Target, a BsuPI-related putative proteinase inhibitor from Alkaliphilus: MKLVGGYEKESNGIEINFQLENMLNNSVSLTFPSGQQYEIYIVNDGGEEVYRYSEDRFFTMAMMMKQLEPGERLSWKEVWNYTNKAGQKLTNGQYKVYVELKAMADDPGIVSRSNLQLTLELNI

Starting minibinder: SKDRIVELSPGAHGLLAWMFDRADEEGADERFREELAKLSDEDREELLRYAPMFPRPFAEYLREQ

The two are predicted to dock like this:
């Protein structure tokens, strides 16, 4: 399995869409150690982190397990409104969007966590 | 999809989260055993009770107890 996705630009931000599909012929189990199923953070070209999904959010301490049947897809969507951590609206620049599933899968084809990670190039 | 929610004690959950972050590191299995031994007997037994439900790398770490 491999995490895939992209974004769509909107007038006041971006909509980030990412998904994971079980392309095997057998069921795959995903284990999320907590209620945080993913992380998203955005970095400007100077290396400054301007957004982090988990900042100021609370997640359950419960472990969640999901079973994906052959061909089944999980999909997620998040919005960033072009606002940095100080509340300032960003108007232009180059950014990298990092997406990571906070999960483990029993897929032998996953040899590193990079299969569950994405980097997207964003120019505002 | 078939979702299951499993609530662990804070100690058992803390070790699970720790193991998730470190599963790919060299020597992670030995460090996991050391951290597992530090749990209370109740927390350790709780985590081990759910070992069959974990993905293979975690389940293997737990079974080596």
């Amino acid at each position: 399995m491999k995490l895939v996705g992209g974004y769509e630009k909107e007038s006041n931000g971006i909509e980030i869409n990412f998904q994971l599909e079980n392309m095997l012929n057998n069921s795959v189990s995903l284990t999320f150690p907590s209620g945080q199923q993913y992380e998203i953070y955005i970095v400007n070209d100077g290396g400054e982190e301007v957004y982090r999904y988990s900042e100021d959010r609370f997640f359950t301490m419960a472990m969640m397990m999901k079973q994906l049947e052959p061909g089944e897809r999980l999909s997620w969507k998040e919005v960033w409104n072009y606002t940095n951590k100080a509340g300032q609206k960003l108007t232009n620049g180059q950014y990298k969007v990092y997406v990571e599933l906070k999960a483990m899968a029993d897929d032998p084809g996953i040899v590193s966590r990079s299969n569950l990670q994405l980097t997207l190039e964003l120019n505002i | 999809s078939k979702d299951r929610i499993v609530e662990l004690s804070p100690g058992a959950h803390g070790l699970l989260a720790w193991m998730f972050d470190r599963a790919d590191e060299e020597g992670a299995d030995e460090r996991f055993r050391e951290e597992l031994a530090k749990l209370s007997d109740e927390d350790r037994e709780e985590l081990l009770r759910y070992a069959p439900m974990f993905p293979r790398p975690f389940a293997e770490y737990l079974r080596e107890q």

All structures and outcomes described here were predicted by computation, and none was checked by experiment.

## Mutant 1: K2R

K2R was predicted to be neutral, and the starting design remained the incumbent. Position 2, in the binder's strand, formed a backbone-to-backbone hydrogen bond with target Q67 as either lysine or arginine. Exchanging one long, positive side chain for another probably mattered little to a main-chain contact.

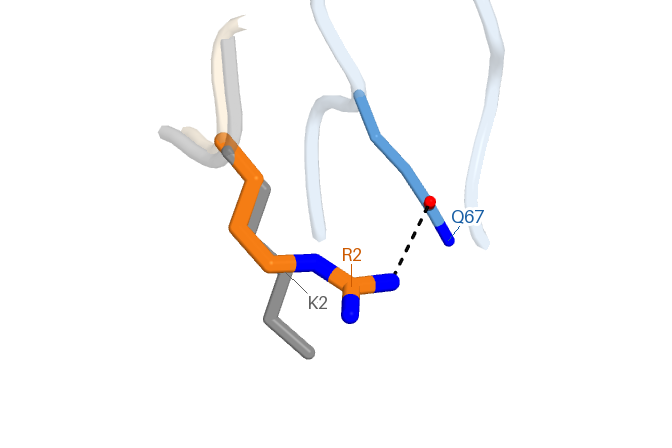
K2R beside target Q67, with the old side chain in gray, the new one in orange and the target in blue. Throughout, dashed lines are the polar contacts of just the one model drawn; only those that persist from model to model count as bonds in the text.

## Mutant 2: K2R+A17E+F20V

K2R+A17E+F20V ranked better than the starting design and became the incumbent. In the binder's first helix, V20 kept the phenylalanine's contacts with target P33, K102, A103 and M104, while packing against target R113 gave way to a hydrogen bond from the binder backbone. Neighbouring M19 came to rest on target M104. E17 only grazed target P33 and S34, and R2 kept its backbone pairing. The smaller valine may have let the helix settle differently, but its effect was not separated from that of A17E.

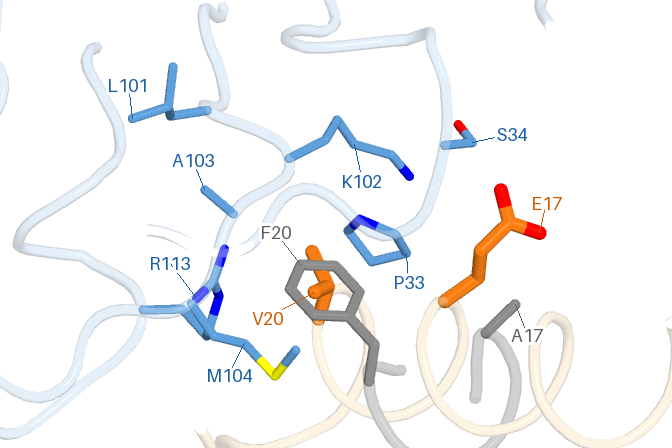
F20V and A17E with target P33, S34, L101 to M104, and R113.

## Mutant 3: H13V

With H13V, predicted affinity was essentially unchanged, so the incumbent stayed. This first-helix position still touched target M61, but lost its contact with S34 and its hydrogen bond to the P33 backbone. Binder L8 gained a backbone pairing with target M61 and binder E17 engaged P33 and S34, whereas binder Y50 left target M63 and M65. The gains and losses may have cancelled.

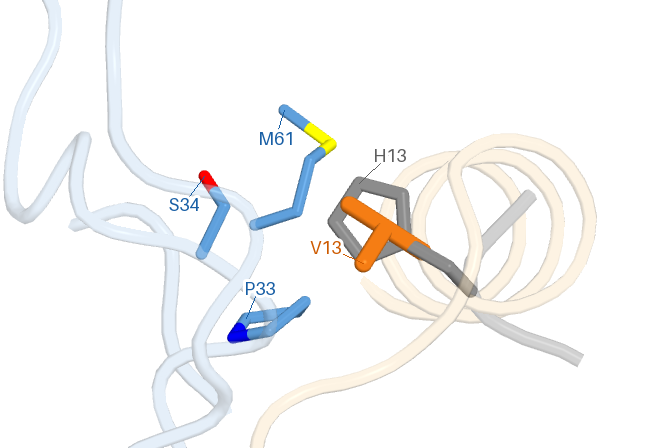
H13V among target P33, S34 and M61.

## Mutant 4: H13W

H13W was predicted to diminish binding and was not kept. Like histidine, tryptophan donated a hydrogen bond to the backbone of target P33 and lay against S34 and M61. Binder L16 also reached target M104. These contacts did not explain the decline, though the larger ring may have been harder to accommodate.

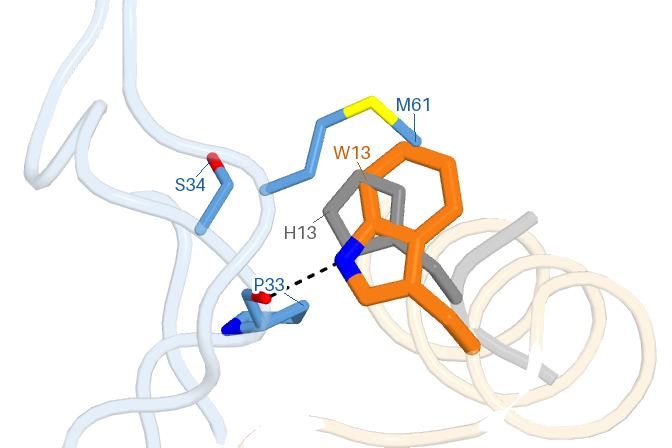
H13W next to target P33, S34 and M61.

## Mutant 5: R4H+Y50V+M53F

The combination R4H+Y50V+M53F ranked worse than the incumbent and was dropped. All three original residues had touched target M65: R4 from the binder's strand, and Y50 and M53 from its third helix, where they also met target M63 and S29, respectively. The mutant could not be placed reliably, so its contacts were unknown. Reshaping so much of the surface around M65 may have spoiled the fit, but no single change could be blamed.

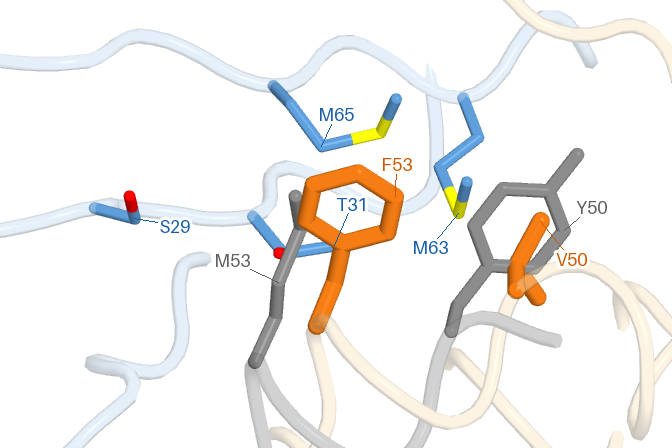
M53F and Y50V with target S29, T31, M63 and M65.

## Mutant 6: M19Y

Predicted affinity increased greatly with M19Y, which joined K2R+A17E+F20V in the incumbent. Both the old and new side chains, on the first helix, lay against target M104. Aromatic rings often pair well with methionine, and tyrosine may have offered it a broader, firmer surface. Nearby, binder E17 settled onto target P33, binder D24 formed a salt bridge with target R113, and the backbone hydrogen bond to R113 passed from binder V20 to D21. Those adjustments could also have contributed.

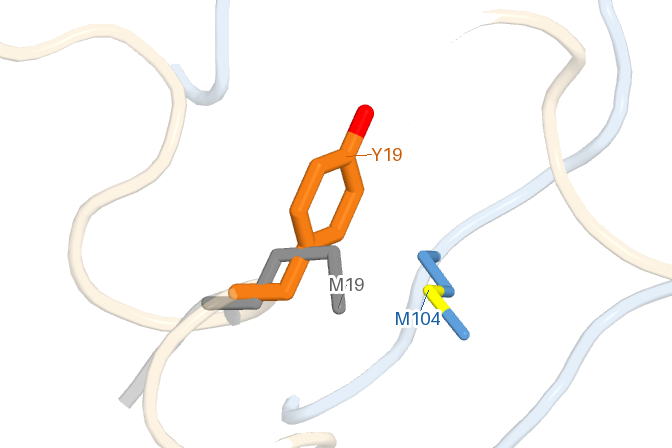
M19Y beside target M104.

## Mutant 7: A23E

A23E ranked about level with the incumbent and was not carried forward. Alanine in this binder loop had made no lasting contact, whereas glutamate leaned against target R113. However, binder D24 lost its salt bridge to that arginine, and the backbone hydrogen bond moved from binder D21 back to V20. The extra acid seemed to rearrange the contacts around R113 without a net gain.

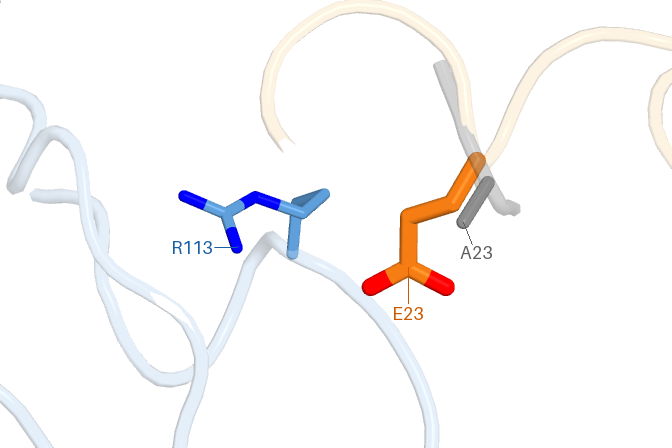
A23E next to target R113.

## Mutant 8: L16E

L16E was predicted to be strongly deleterious, and the incumbent kept its leucine. From the first helix, L16 had rested against target P33 and M63. Glutamate occupied the same place, putting a carboxylate beside nonpolar side chains, where the cost of shedding water probably went unrepaid. Farther along, binder V20 lost target K102, and binder D24 lost both its contact with target S112 and its hydrogen bond to the R113 backbone.

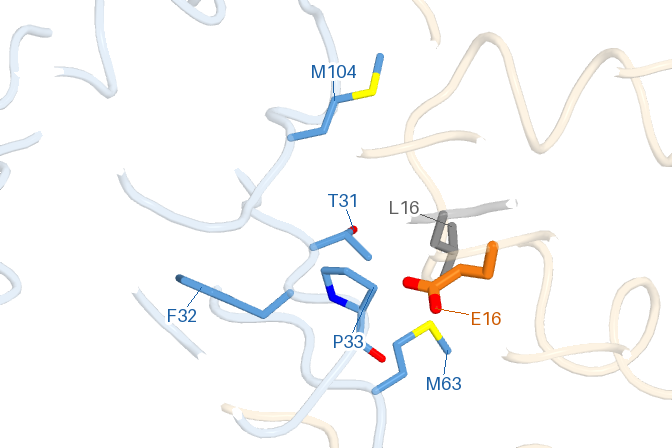
L16E among target T31, F32, P33, M63 and M104.

## Mutant 9: S1K+D3Y+F58I

S1K+D3Y+F58I ranked far worse and was discarded. K1 lacked the hydrogen bond that the serine's backbone had made to target E72. In the strand, Y3 gave up the salt bridge with target K66, although it reached F32 and M64 and hydrogen-bonded to Q37. In the fourth helix, I58 no longer held target M104. Binder I5 and L16 also lost contact with target M64 and M63, respectively. The new tyrosine contacts apparently did not offset these losses, whose separate costs remained unknown.

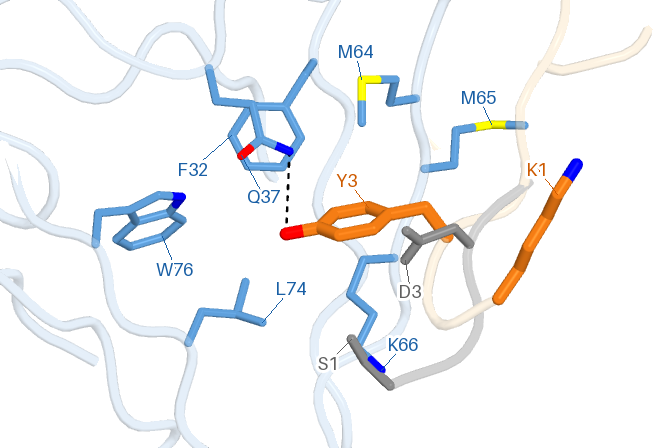
D3Y and S1K with target F32, Q37, M64, M65, K66, L74 and W76.

## Mutant 10: E25D

The predicted effect of E25D was neutral, leaving the incumbent in place. Either acid in this binder loop formed a salt bridge with target R113. The loop and the long arginine side chain were probably flexible enough to absorb the shorter reach of aspartate.

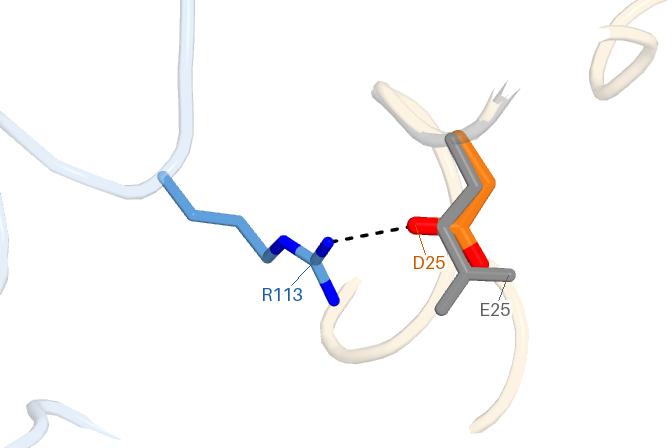
E25D beside target R113.

## Mutant 11: I5V+R22K+M53P

For I5V+R22K+M53P, predicted affinity decreased sharply, and none of the changes was kept. V5 preserved the strand's contact with target M64, and K22 lost only a marginal approach to target R113. More changed in the third helix, where M53 had covered target S29, M65 and Q67 but proline merely brushed D106. Binder F54 also left target M63, and binder D24 lost its salt bridge to R113. Proline, being short and prone to distort helices, was the likeliest cause, though it was not tried alone.

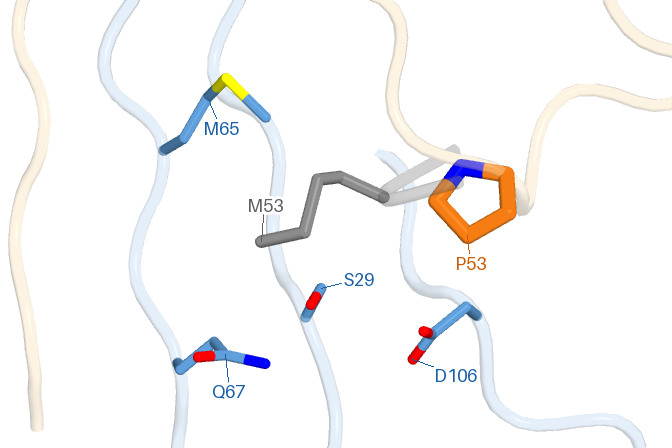
M53P with target S29, M65, Q67 and D106.

## Mutant 12: S1D+E7I+V20A

S1D+E7I+V20A was predicted to diminish binding greatly, so the incumbent stood. Beforehand, the backbone of binder S1 had bonded to target E72, loop residue E7 had skimmed target A62, and V20 had nestled among target P33, K102, A103 and M104. No dependable bound arrangement emerged for the mutant. Alanine may have been too small to fill the site at position 20, but the other changes could also have been responsible.

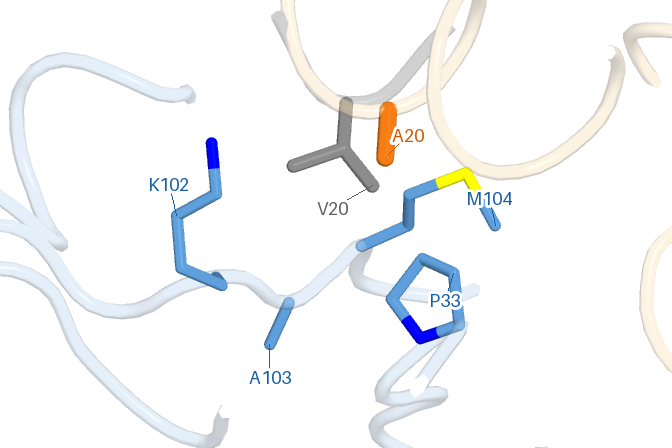
V20A among target P33, K102, A103 and M104.

## Mutant 13: H13Q

H13Q was predicted to boost binding and was added to the incumbent. In the design carrying Y19, histidine touched target M61 but no longer hydrogen-bonded to the backbone of target P33. Glutamine restored that bond while staying against M61, perhaps because its flexible amide reached the backbone more easily. The bond alone could not account for every result here: in the earlier background, tryptophan had kept it and ranked worse, while valine had lost it at no evident cost. Size and fit probably mattered too.

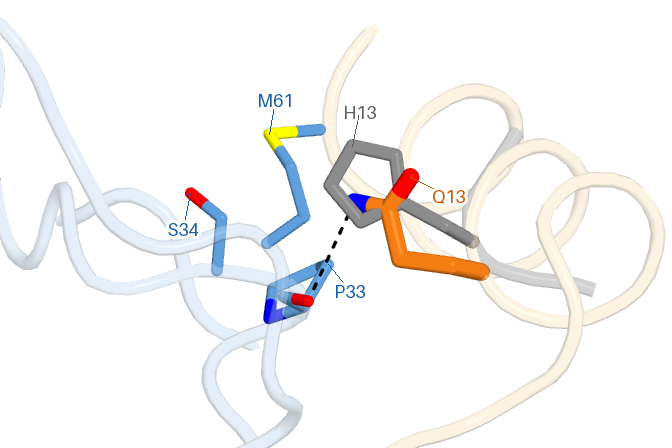
H13Q with target P33, S34 and M61.

## Mutant 14: F58Y

F58Y ranked worse than the new incumbent and was set aside. Phenylalanine in the fourth helix had touched target M104, but tyrosine made no persistent contact with the target. Binder V20 lost target A103, binder D21 its backbone hydrogen bond to target R113, and binder D24 its contact with target S112. The added hydroxyl may have suited this nonpolar spot poorly and shifted the surrounding helices.

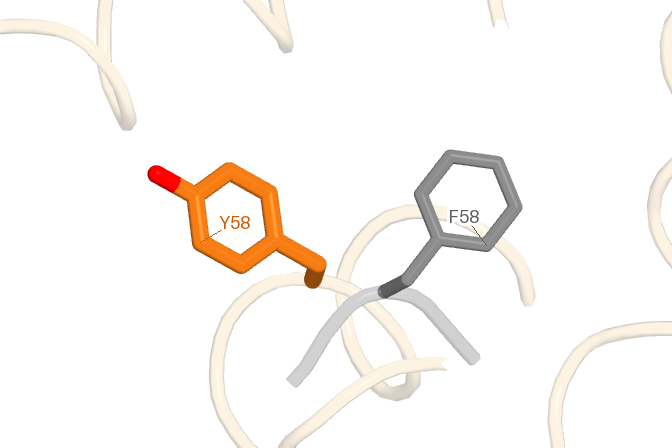
F58Y, with the old binder laid onto the new pose and no target residue near enough to be drawn.

## Mutant 15: D3W

A large decrease in predicted affinity followed D3W, and aspartate was retained. Tryptophan spread over target F32, M64, M65, K66 and L74, but could not form the salt bridge with K66. The backbone pairing with target Q67 also slipped from binder R2 to S1, and binder M53 lost target S29. The wider nonpolar contact seemed not to repay the loss of a charge pair and the disturbance to the strand. This suggested that D3Y could have contributed to the decline in mutant 9.

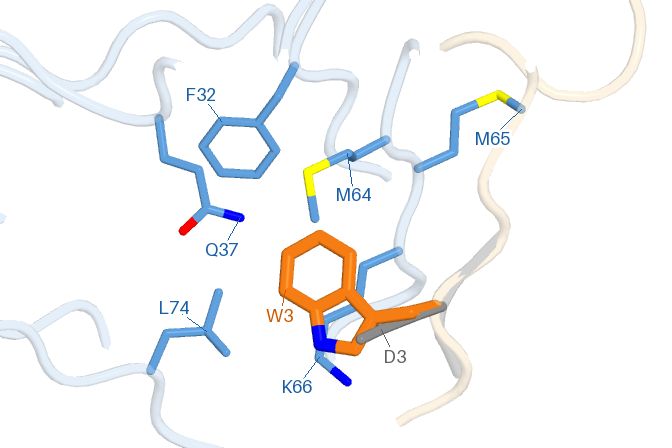
D3W among target F32, Q37, M64, M65, K66 and L74.

## Mutant 16: V6I

V6I made no appreciable difference to the ranking and was not adopted. Isoleucine preserved the strand's backbone pairing and side-chain contact with target M63, and extended to target M65. There appeared to be room for a slightly larger beta-branched residue, but little to gain from it.

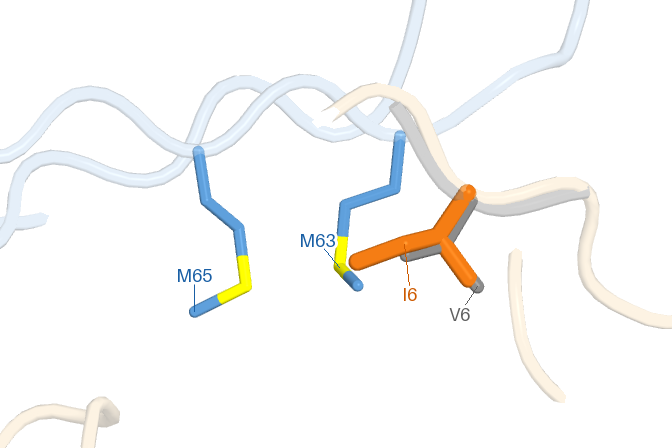
V6I beside target M63 and M65.

## Mutant 17: L16E

L16E, this time made in the incumbent carrying Q13, ranked far worse and was rejected. Leucine had again been seated against target P33 and M63, but the mutant yielded no trustworthy placement from which to read new contacts. The agreement with mutant 8 supported the inference that this nonpolar patch tolerated a negative charge poorly.

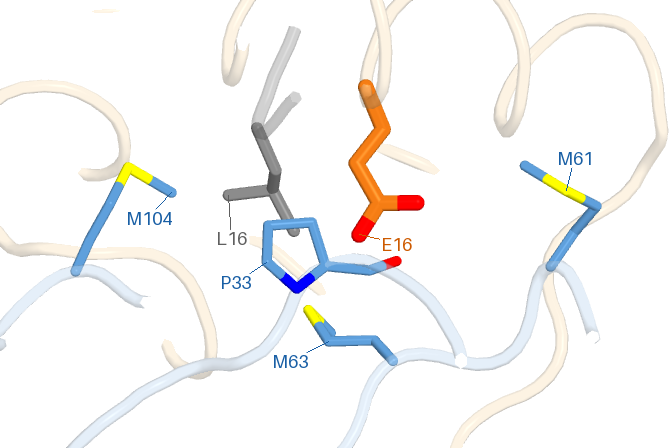
L16E with target P33, M61, M63 and M104.

## The resulting design and the target's preferences

The best design overall was mutant 13: SRDRIVELSPGAQGLLEWYVDRADEEGADERFREELAKLSDEDREELLRYAPMFPRPFAEYLREQ

It carried K2R+H13Q+A17E+M19Y+F20V, ranked far better than the starting design and had a confidently predicted interface.

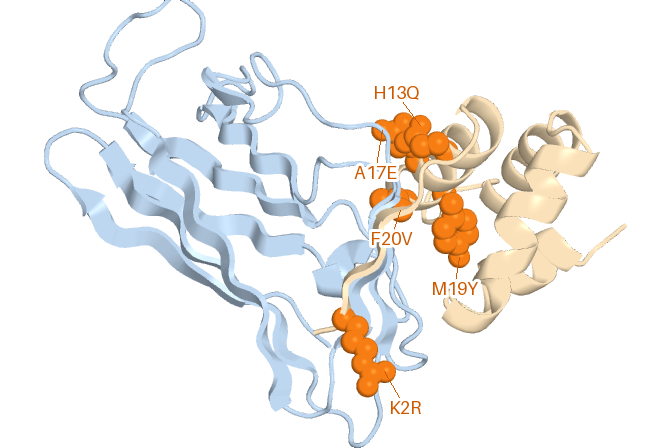
The whole final complex, with the target in pale blue, the binder in pale orange and the side chains that differ from the start as orange spheres.

The predictions favored a binder strand whose positions 2, 4 and 6 paired through the backbone with target Q67, M65 and M63. Conservative changes at positions 2 and 6 were neutral. At position 3, aspartate paired with target K66 was preferred to a bulky aromatic residue, even though the ring touched more of the target.

They also favored nonpolar cover for target P33, M63, M65 and M104. On the binder's first helix, this meant leucine at 16, tyrosine at 19 and a compact valine at 20, although valine was only assessed alongside other changes. Binder Y50, M53, F54, P55 and F58 completed that surface. Around it, the preferred polar contacts came from glutamine at 13, which reached the backbone of target P33, and from the binder's acidic stretch near target K102 and R113, where a further acid at 23 brought no predicted gain.

The clearest things to avoid, according to the predictions, were glutamate at binder position 16, tryptophan at 3 or 13, and an added hydroxyl at 58. Proline at 53, alanine at 20 and extensive reshaping around target M65 were also suspect, although that evidence came only from combined changes.